# Side-chain swaps in a nanobody against a fungal cupin protein

The target was an (S)-ureidoglycine aminohydrolase cupin domain-containing protein from Dikarya.

Target sequence: MPMLYKPAAEGKAVRPPQIPSPGNNSFLGDTFTSDAPKEQQMSCGFYKQEKGEPLVYTYTYDEMKVILEVEGEYTITDETGYSVSVSPGDVFYFKKGTTITFKTTGYGLAFFTGLRPNGEA

Starting nanobody, numbered sequentially along the chain: QVQLVESGGGLVQAGGSLRLSCAASGFTLSGLNMRWYRQAPGKEREWVAAIYGPGGLTYYADSVKGRFTISRDNAKNTVYLQMNSLKPEDTAVYYCNVSEQRGPLSWTEYWGQGTQVTVSA

A model of the two together, with the target as the first chain:
């Protein structure tokens, strides 16, 4: 089929797999990766961050992210100190080379798409 | 090559203060992500405080916010944890950690040996 589908409950039914990170409170899973040569692949999925140590992440690829759910306060801060307290529906573009800090007092859930191969986030 | 050495632990009465130091050798601390963790007997290691990046943005676990202050002295290649208003539940081995991102989901972490803090009632 030319169209692939994943039900909305997929993002909420089970949190994404835990990813290696210093705080052990980041969860990320790819849902789809485009059929393309590796250097041209888009990968999308869900990212959940739970309360605890902030994630400080340097992007080696472009990523766009939309916030789906927030419990408590969820802040996203770039390396210049520009900081946003996010709401569901907020959209972000994280340029390749930037360093971003993600922090929540509860949790945050987002959908992302990044220009990168599957599992190479 | 890389070593982190904590010092400044000891026995203190509730309500007292201690200052922990983490001296680094084999690399320069400025611009890196520095953390303090602690582990009480029979418990999992928990994040306490962090100082991130060249901007020196600081973050604290809820249980220590307002009582502990993390700081960095780049000239001495040392990070500090000032612990005030200490409580018996702060009793733990305190560890210094440096985290360096090597790839999208890859961090190299360096740990000190730890310093014991004991807070008596």
């Amino acid at each position: 089929m030319p169209m692939l589908y994943k039900p909305a409950a997929e993002g909420k039914a089970v949190r994404p797999p835990q990813i290696p990170s210093p705080g052990n409170n980041s969860f990320l899973g790819d849902t789809f990766t485009s059929d393309a040569p590796k250097e041209q692949q888009m990968s999308c999925g869900f990212y959940k961050q739970e309360k605890g140590e902030p994630l400080v992440y340097t992007y080696t690829y472009d990523e766009m992210k939309v916030i789906l759910e927030v419990e408590g306060e969820y802040t996203i801060t770039d390396e210049t100190g520009y900081s946003v307290s996010v709401s569901p529906g907020d959209v972000f573009y994280f340029k390749k080379g930037t360093t971003i800090t993600f922090k929540t007092t509860g949790y945050g859930l987002a959908f992302f798409t990044g220009l990168r191969p599957n599992g190479e986030a | 090559q890389v070593q982190l050495v904590e010092s400044g632990g000891g026995l203190v009465q509730a309500g007292g203060s201690l200052r922990l130091s983490c001296a680094a050798s084999g690399f320069t601390l400025s611009g890196l992500n520095m953390r303090w963790y602690r582990q009480a007997p029979g418990k999992e290691r928990e994040w306490v405080a962090a100082i991130y990046g060249p901007g020196g943005l600081t973050y604290y676990a809820d249980s220590v916010k307002g009582r502990f202050t993390i700081s960095r002295d780049n000239a001495k290649n040392t990070v500090y944890l000032q612990m005030n208003s200490l409580k018996p539940e702060d009793t733990a081995v305190y560890y210094c950690n440096v985290s360096e991102q090597r790839g999208p989901l890859s961090w190299t972490e360096y740990w000190g040996q730890g310093t014991q803090v004991t807070v008596s009632a």

All structures and outcomes here come from a structural model, so they are plausible predictions that no experiment has checked.

## Y52R

In the starting design, which served as the first template, the nanobody's Y52 in CDR2 made a hydrogen bond to target E53 and lay against P54 and V56. With arginine there, the variant was expected to be a weaker binder, and the swap was dropped.

The nanobody adopted a different pose, in which R52 touched target Y57 and A121 and hydrogen-bonded to the backbone of target T58. Although arginine might seem a natural partner for E53, it did not pair with it. A flat ring probably suited the P54 and V56 surface better than a flexible, charged chain.

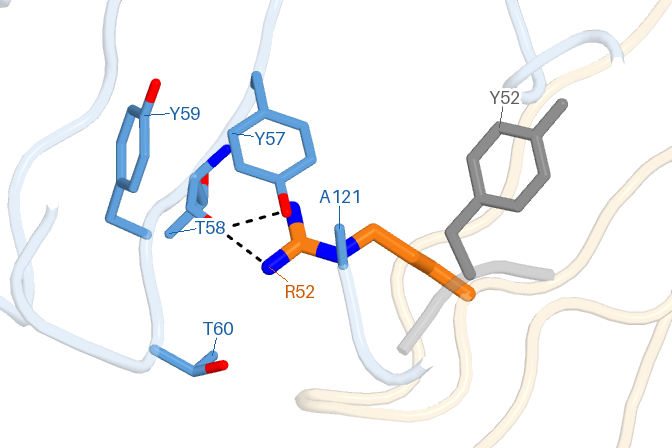
Y52R near target Y57, T58, Y59, T60 and A121, with the old binder laid onto the new pose, the old side chain in gray, the new one in orange and target residues in blue. Here and below, any dashes link polar atoms that lie close in one sampled model; some don't hold up in repeat predictions, and the text doesn't count them.

## T108S

The nanobody's T108, in CDR3, had no lasting contact with the target. Shortening it to serine left the variant about as likely to bind, by the model, and the template stayed as it was.

S108 also stayed clear of the target. The lost methyl group apparently did little for either the interface or the shape of the loop.

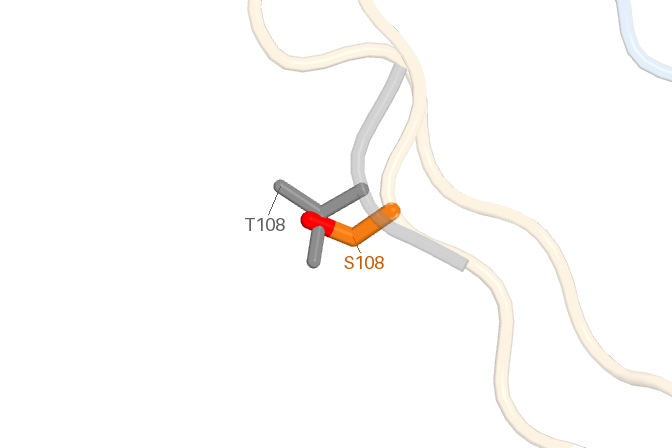
T108S, with no target residue close enough to be drawn.

## W107H

W107 in CDR3 rested against a broad patch of the target, made up of loop residues P20, S21 and P22 and strand residues L55 and Y57. The histidine variant was expected to be a far weaker binder and was set aside.

The model could not place it reliably on the target, so no new contacts could be assigned. Histidine is smaller and more polar than tryptophan, and it probably could not cover this largely nonpolar patch from loop to strand.

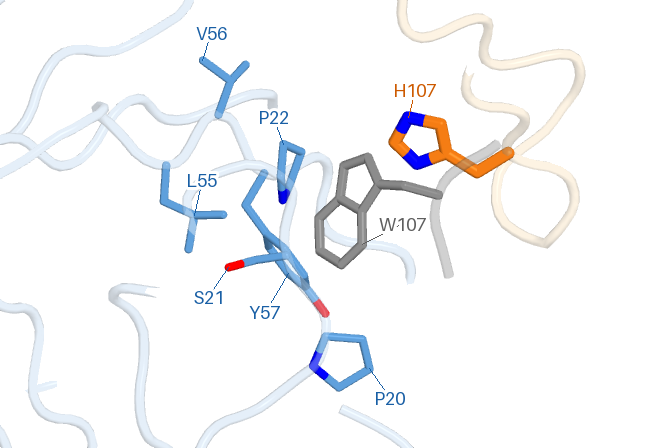
W107H laid onto the earlier design's pose, with target P20, S21, P22, L55, V56 and Y57.

## P104L

P104, also in CDR3, sat against target E120 and A121, while its backbone made a hydrogen bond to target Y57. Leucine in its place made binding much less likely, by the model, and proline was retained.

No dependable pose emerged. Leucine is nonpolar too, but it lacks the ring that restricts proline's backbone. That restraint may have held the loop in position for the bond to Y57.

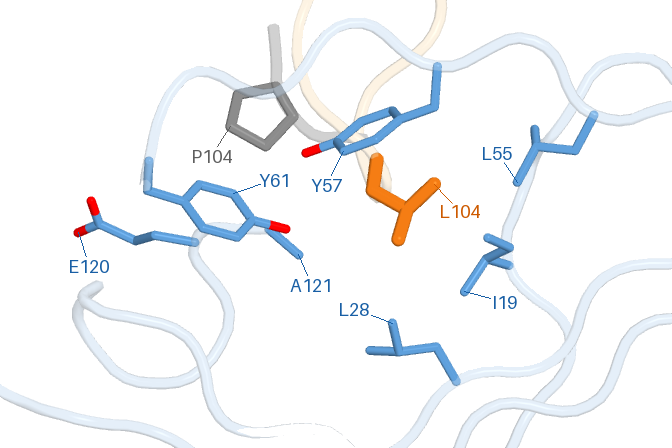
P104L with target I19, L28, L55, Y57, Y61, E120 and A121.

## W107Y

This swap put tyrosine in place of the nanobody tryptophan that spanned target P20, S21, P22, L55 and Y57. A much weaker binder was predicted, and the template kept W107.

As with histidine, the position of the nanobody became uncertain. An aromatic ring alone was evidently not enough, which suggested that the patch needed the width and shape of tryptophan's fused rings.

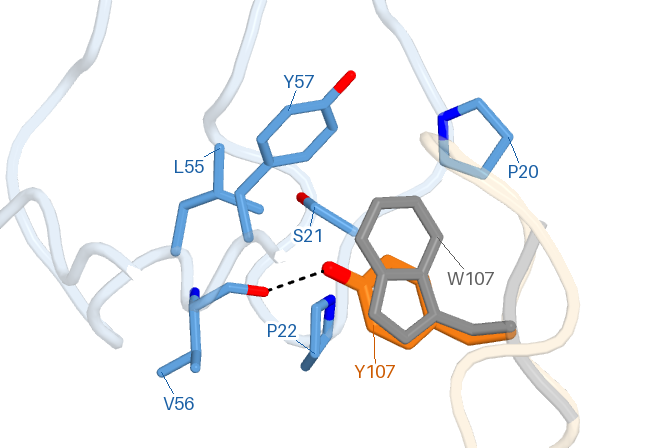
W107Y with target P20, S21, P22, L55, V56 and Y57.

## Y59F

The nanobody's Y59, in CDR2, leaned on target P54, T101 and K103. Phenylalanine, which lacks only the hydroxyl, left the variant far less likely to bind, by the model. It was not carried forward.

The model found no convincing arrangement for the pair. The hydroxyl may have suited the polar surroundings of T101 and K103, but no hydrogen bond from it was identified, and the contacts did not explain so large a loss.

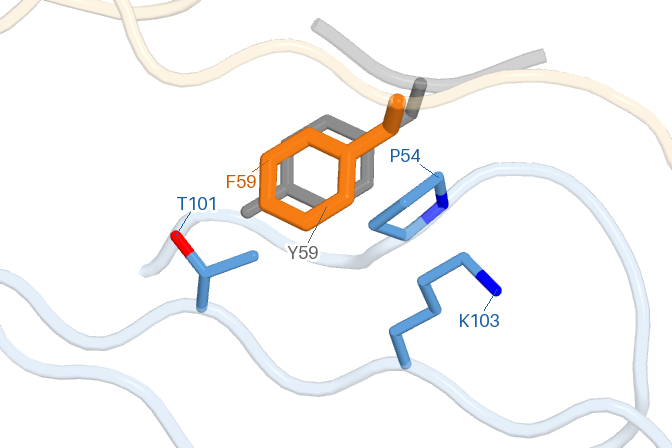
Y59F with target P54, T101 and K103.

## Q101V

Q101 in CDR3 lay along target Y57 and T58 and hydrogen-bonded to the backbone of that threonine. Once it became valine, the nanobody was expected to be a far weaker binder, so glutamine stayed.

The variant had no well-defined place on the target. Valine is short and branched, and its side chain cannot form hydrogen bonds. It probably lacked both the reach and the polar tip needed to engage this strand.

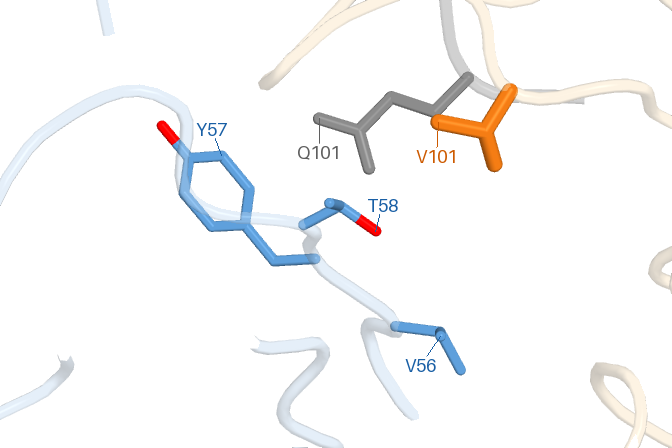
Q101V with target V56, Y57 and T58.

## S99A

The nanobody's S99, in CDR3, only grazed target P22. The alanine variant was expected to be a stronger binder and became the template.

A99 made similarly light contact with P22, and elsewhere the nanobody's Y52 lost its contact with target P54. These changes did not account for the gain. One possibility was that a small nonpolar group sat more comfortably beside the proline ring than a hydroxyl in need of a partner.

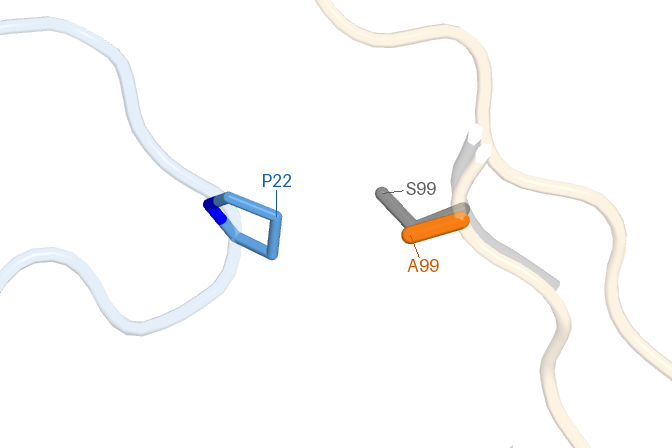
S99A with target P22.

## Y59L

In the S99A template, the nanobody's Y59 touched target P54 and T101. Replacing it with leucine made binding far less likely, by the model, and the swap was discarded.

The resulting pose was too uncertain to interpret. Leucine removed the ring as well as the hydroxyl. Taken with the phenylalanine result, this suggested that nonpolar bulk could not stand in for a complete tyrosine here.

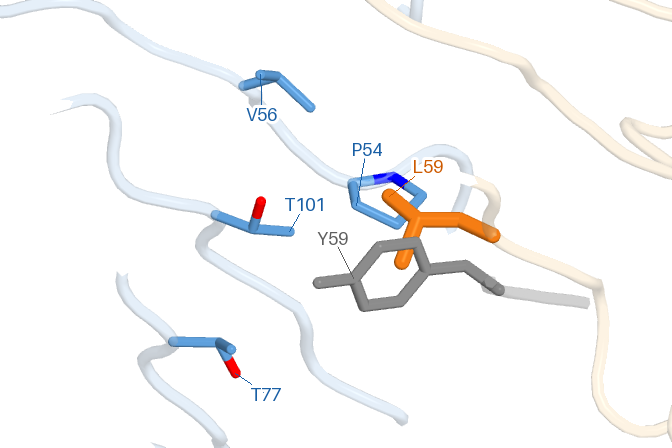
Y59L with target P54, V56, T77 and T101.

## E109H

E109 in CDR3 rested against target P22. With histidine at this position, a far weaker binder was expected, and the template was unchanged.

The model did not settle on a binding mode. Glutamate can lay the methylene groups of its flexible chain against a proline, whereas histidine carries a rigid ring close to the backbone. That shape may have fitted poorly beside P22.

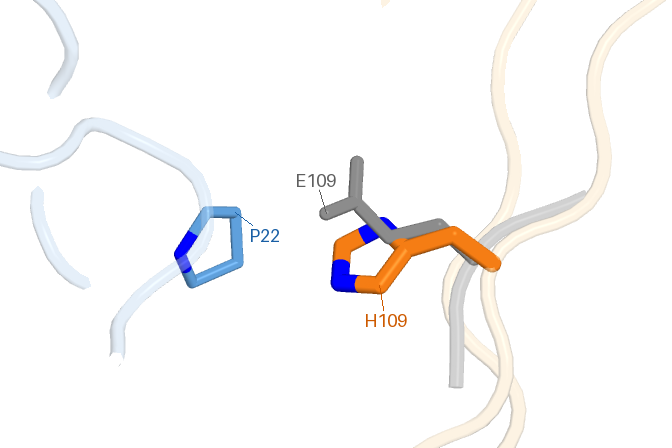
E109H laid onto the earlier design's pose, with target P22.

## W107Q

Glutamine was substituted for the nanobody's W107, which still covered target P20, S21, P22, L55 and Y57. By the model, this variant was much less likely to bind, and tryptophan remained.

Again there was no trustworthy pose. Glutamine offers a narrow, polar chain where the indole offered a broad face. All three replacements were smaller than tryptophan, so lost coverage of the patch was the simplest shared explanation.

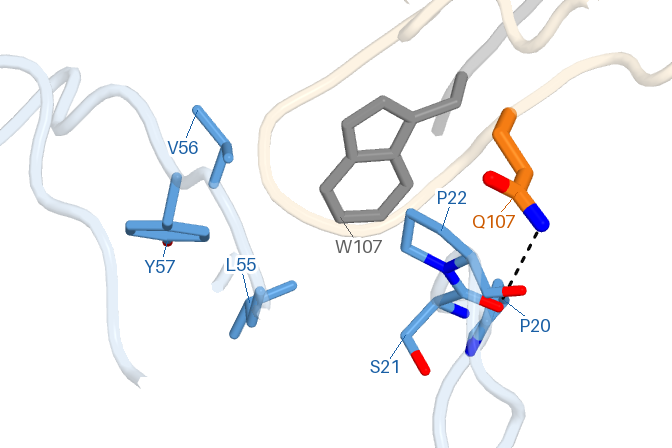
W107Q with target P20, S21, P22, L55, V56 and Y57.

## E109Q

Here the nanobody glutamate beside target P22 was exchanged for its neutral amide counterpart. The variant was more likely to bind, by the model, and S99A+E109Q became the template.

Q109 lay against P22 just as glutamate had, so no added contact explained the improvement. Glutamine probably preserved the fit while avoiding the cost of holding a charge against a nonpolar ring. Histidine can also be neutral, so its poor result implied that shape mattered as well.

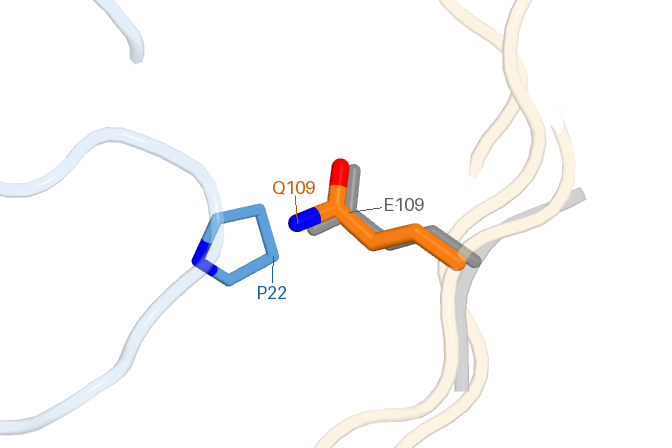
E109Q with target P22.

## T58I

The nanobody's own T58, in CDR2, made no persistent contact with the target. Isoleucine there gave what was expected to be a stronger binder, and the template advanced to S99A+E109Q+T58I.

I58 did not engage the target either. Nearby, the nanobody's Y52 gained a contact with target T101, while its L57 lost one with target G81. The effect was therefore probably indirect, perhaps a small adjustment of CDR2 by a larger side chain that kept threonine's branching.

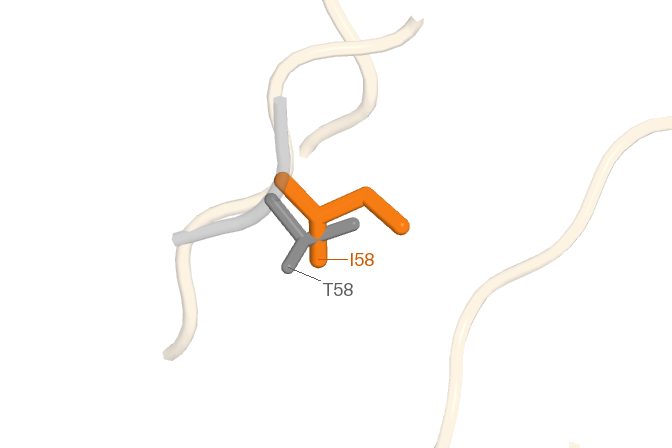
The nanobody swap T58I, with no target residue close enough to be drawn.

## Q109D

The template's Q109, lying against target P22, was changed to aspartate. The prediction was for a much weaker binder, and glutamine was kept.

The model could no longer position the nanobody with any certainty. Aspartate restored the negative charge and shortened the chain by one carbon. Because glutamate had been tolerated, charge alone could not explain the loss, and the shorter reach toward P22 probably contributed.

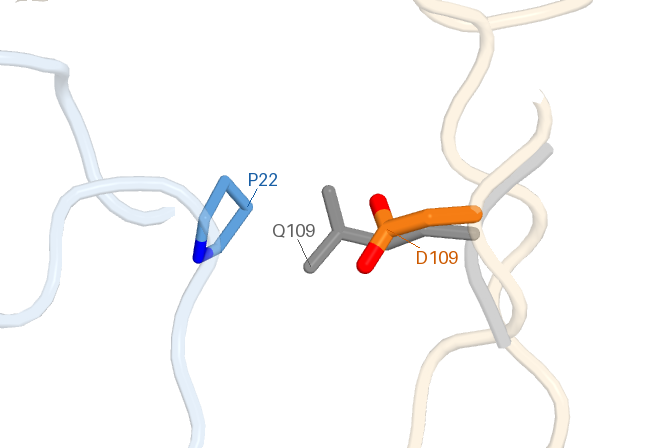
Q109D with target P22.

## G55K

G55 in the nanobody's CDR2 had no regular contact with the target. With lysine there, the variant was expected to be neither a stronger nor a weaker binder, so the template kept glycine.

K55 reached target T80, and the nanobody's framework residue W47 picked up a contact with target K103. The position evidently had room for a long side chain, but the added contacts brought no clear benefit, perhaps because a flexible lysine at the rim buries little surface.

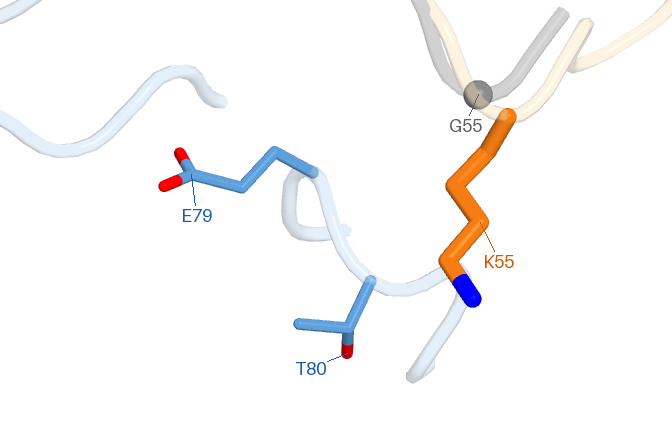
G55K with target E79 and T80.

## P104E

This variant placed glutamate at the nanobody's P104, which touched target E120 and A121 and bonded to Y57 through its backbone. It was less likely to bind, by the model, and was not adopted.

E104 only brushed A121, and both the hydrogen bond to Y57 and the contact with E120 disappeared. Repulsion from E120 may have played a part. However, uncharged leucine had caused an even larger loss on an earlier template, so removal of the proline ring was the more likely common cause.

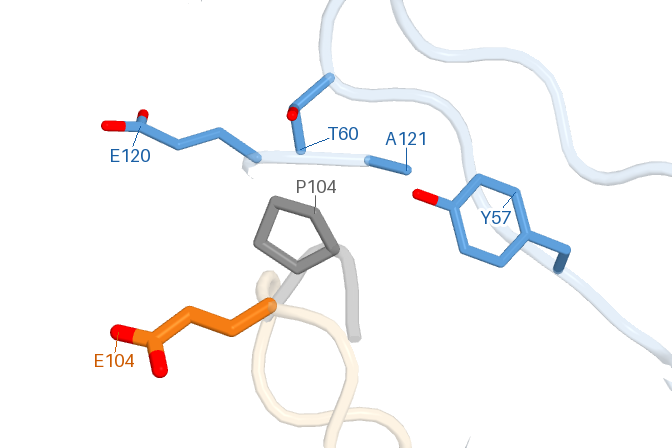
P104E with target Y57, T60, E120 and A121.

## The final design

The best design was T58I+S99A+E109Q, which was expected to be a far stronger binder than the starting nanobody and had a confidently modelled interface.

Final sequence: QVQLVESGGGLVQAGGSLRLSCAASGFTLSGLNMRWYRQAPGKEREWVAAIYGPGGLIYYADSVKGRFTISRDNAKNTVYLQMNSLKPEDTAVYYCNVAEQRGPLSWTQYWGQGTQVTVSA

Most of the original contacts persisted. The nanobody's N33 now touched target V56, and its A99 sat against P22. Its Y52 lay on target P54, V56 and T101, without the initial hydrogen bond to E53.

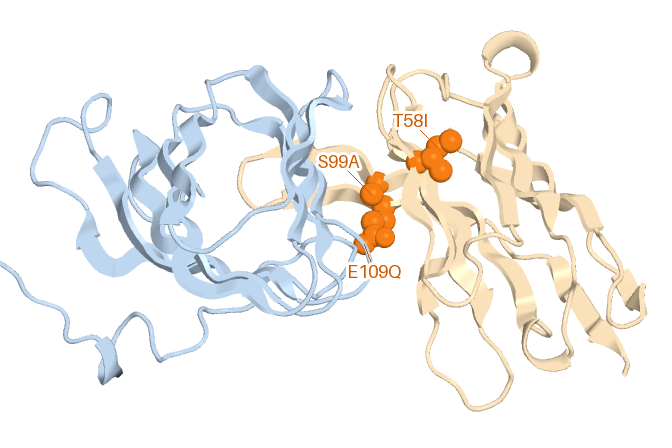
The whole final complex, with the target in pale blue, the nanobody in pale orange and the side chains that differ from the start as orange spheres.

## What this target wants from a binder

The predictions favored a CDR3 built around three residues: W107 for a broad face across target P20 to P22, L55 and Y57, P104 for a restrained backbone bonded to Y57, and Q101 for a polar tip reaching the backbone of target T58. Beside target P22, they favored small, nonpolar alanine at nanobody position 99 and neutral glutamine at 109.

In CDR2, the model preferred tyrosines at 52 and 59 over the surface around target P54 and T101, and isoleucine at 58, apparently for an indirect reason. The nanobody's R35 formed a salt bridge with target E53, Y37 hydrogen-bonded to the same residue, W47 covered G52 to P54, and L105 touched I19 and A121. Those four were never varied, so their importance was suggested by contacts alone.

The swaps to avoid, according to the predictions, were smaller side chains at nanobody position 107, loss of proline at 104, valine at 101, arginine at 52, phenylalanine or leucine at 59, and histidine or aspartate at 109. Serine at 108 and lysine at 55 were tolerated without a clear gain. Overall, the model favored keeping the central contacts intact and making modest changes around them.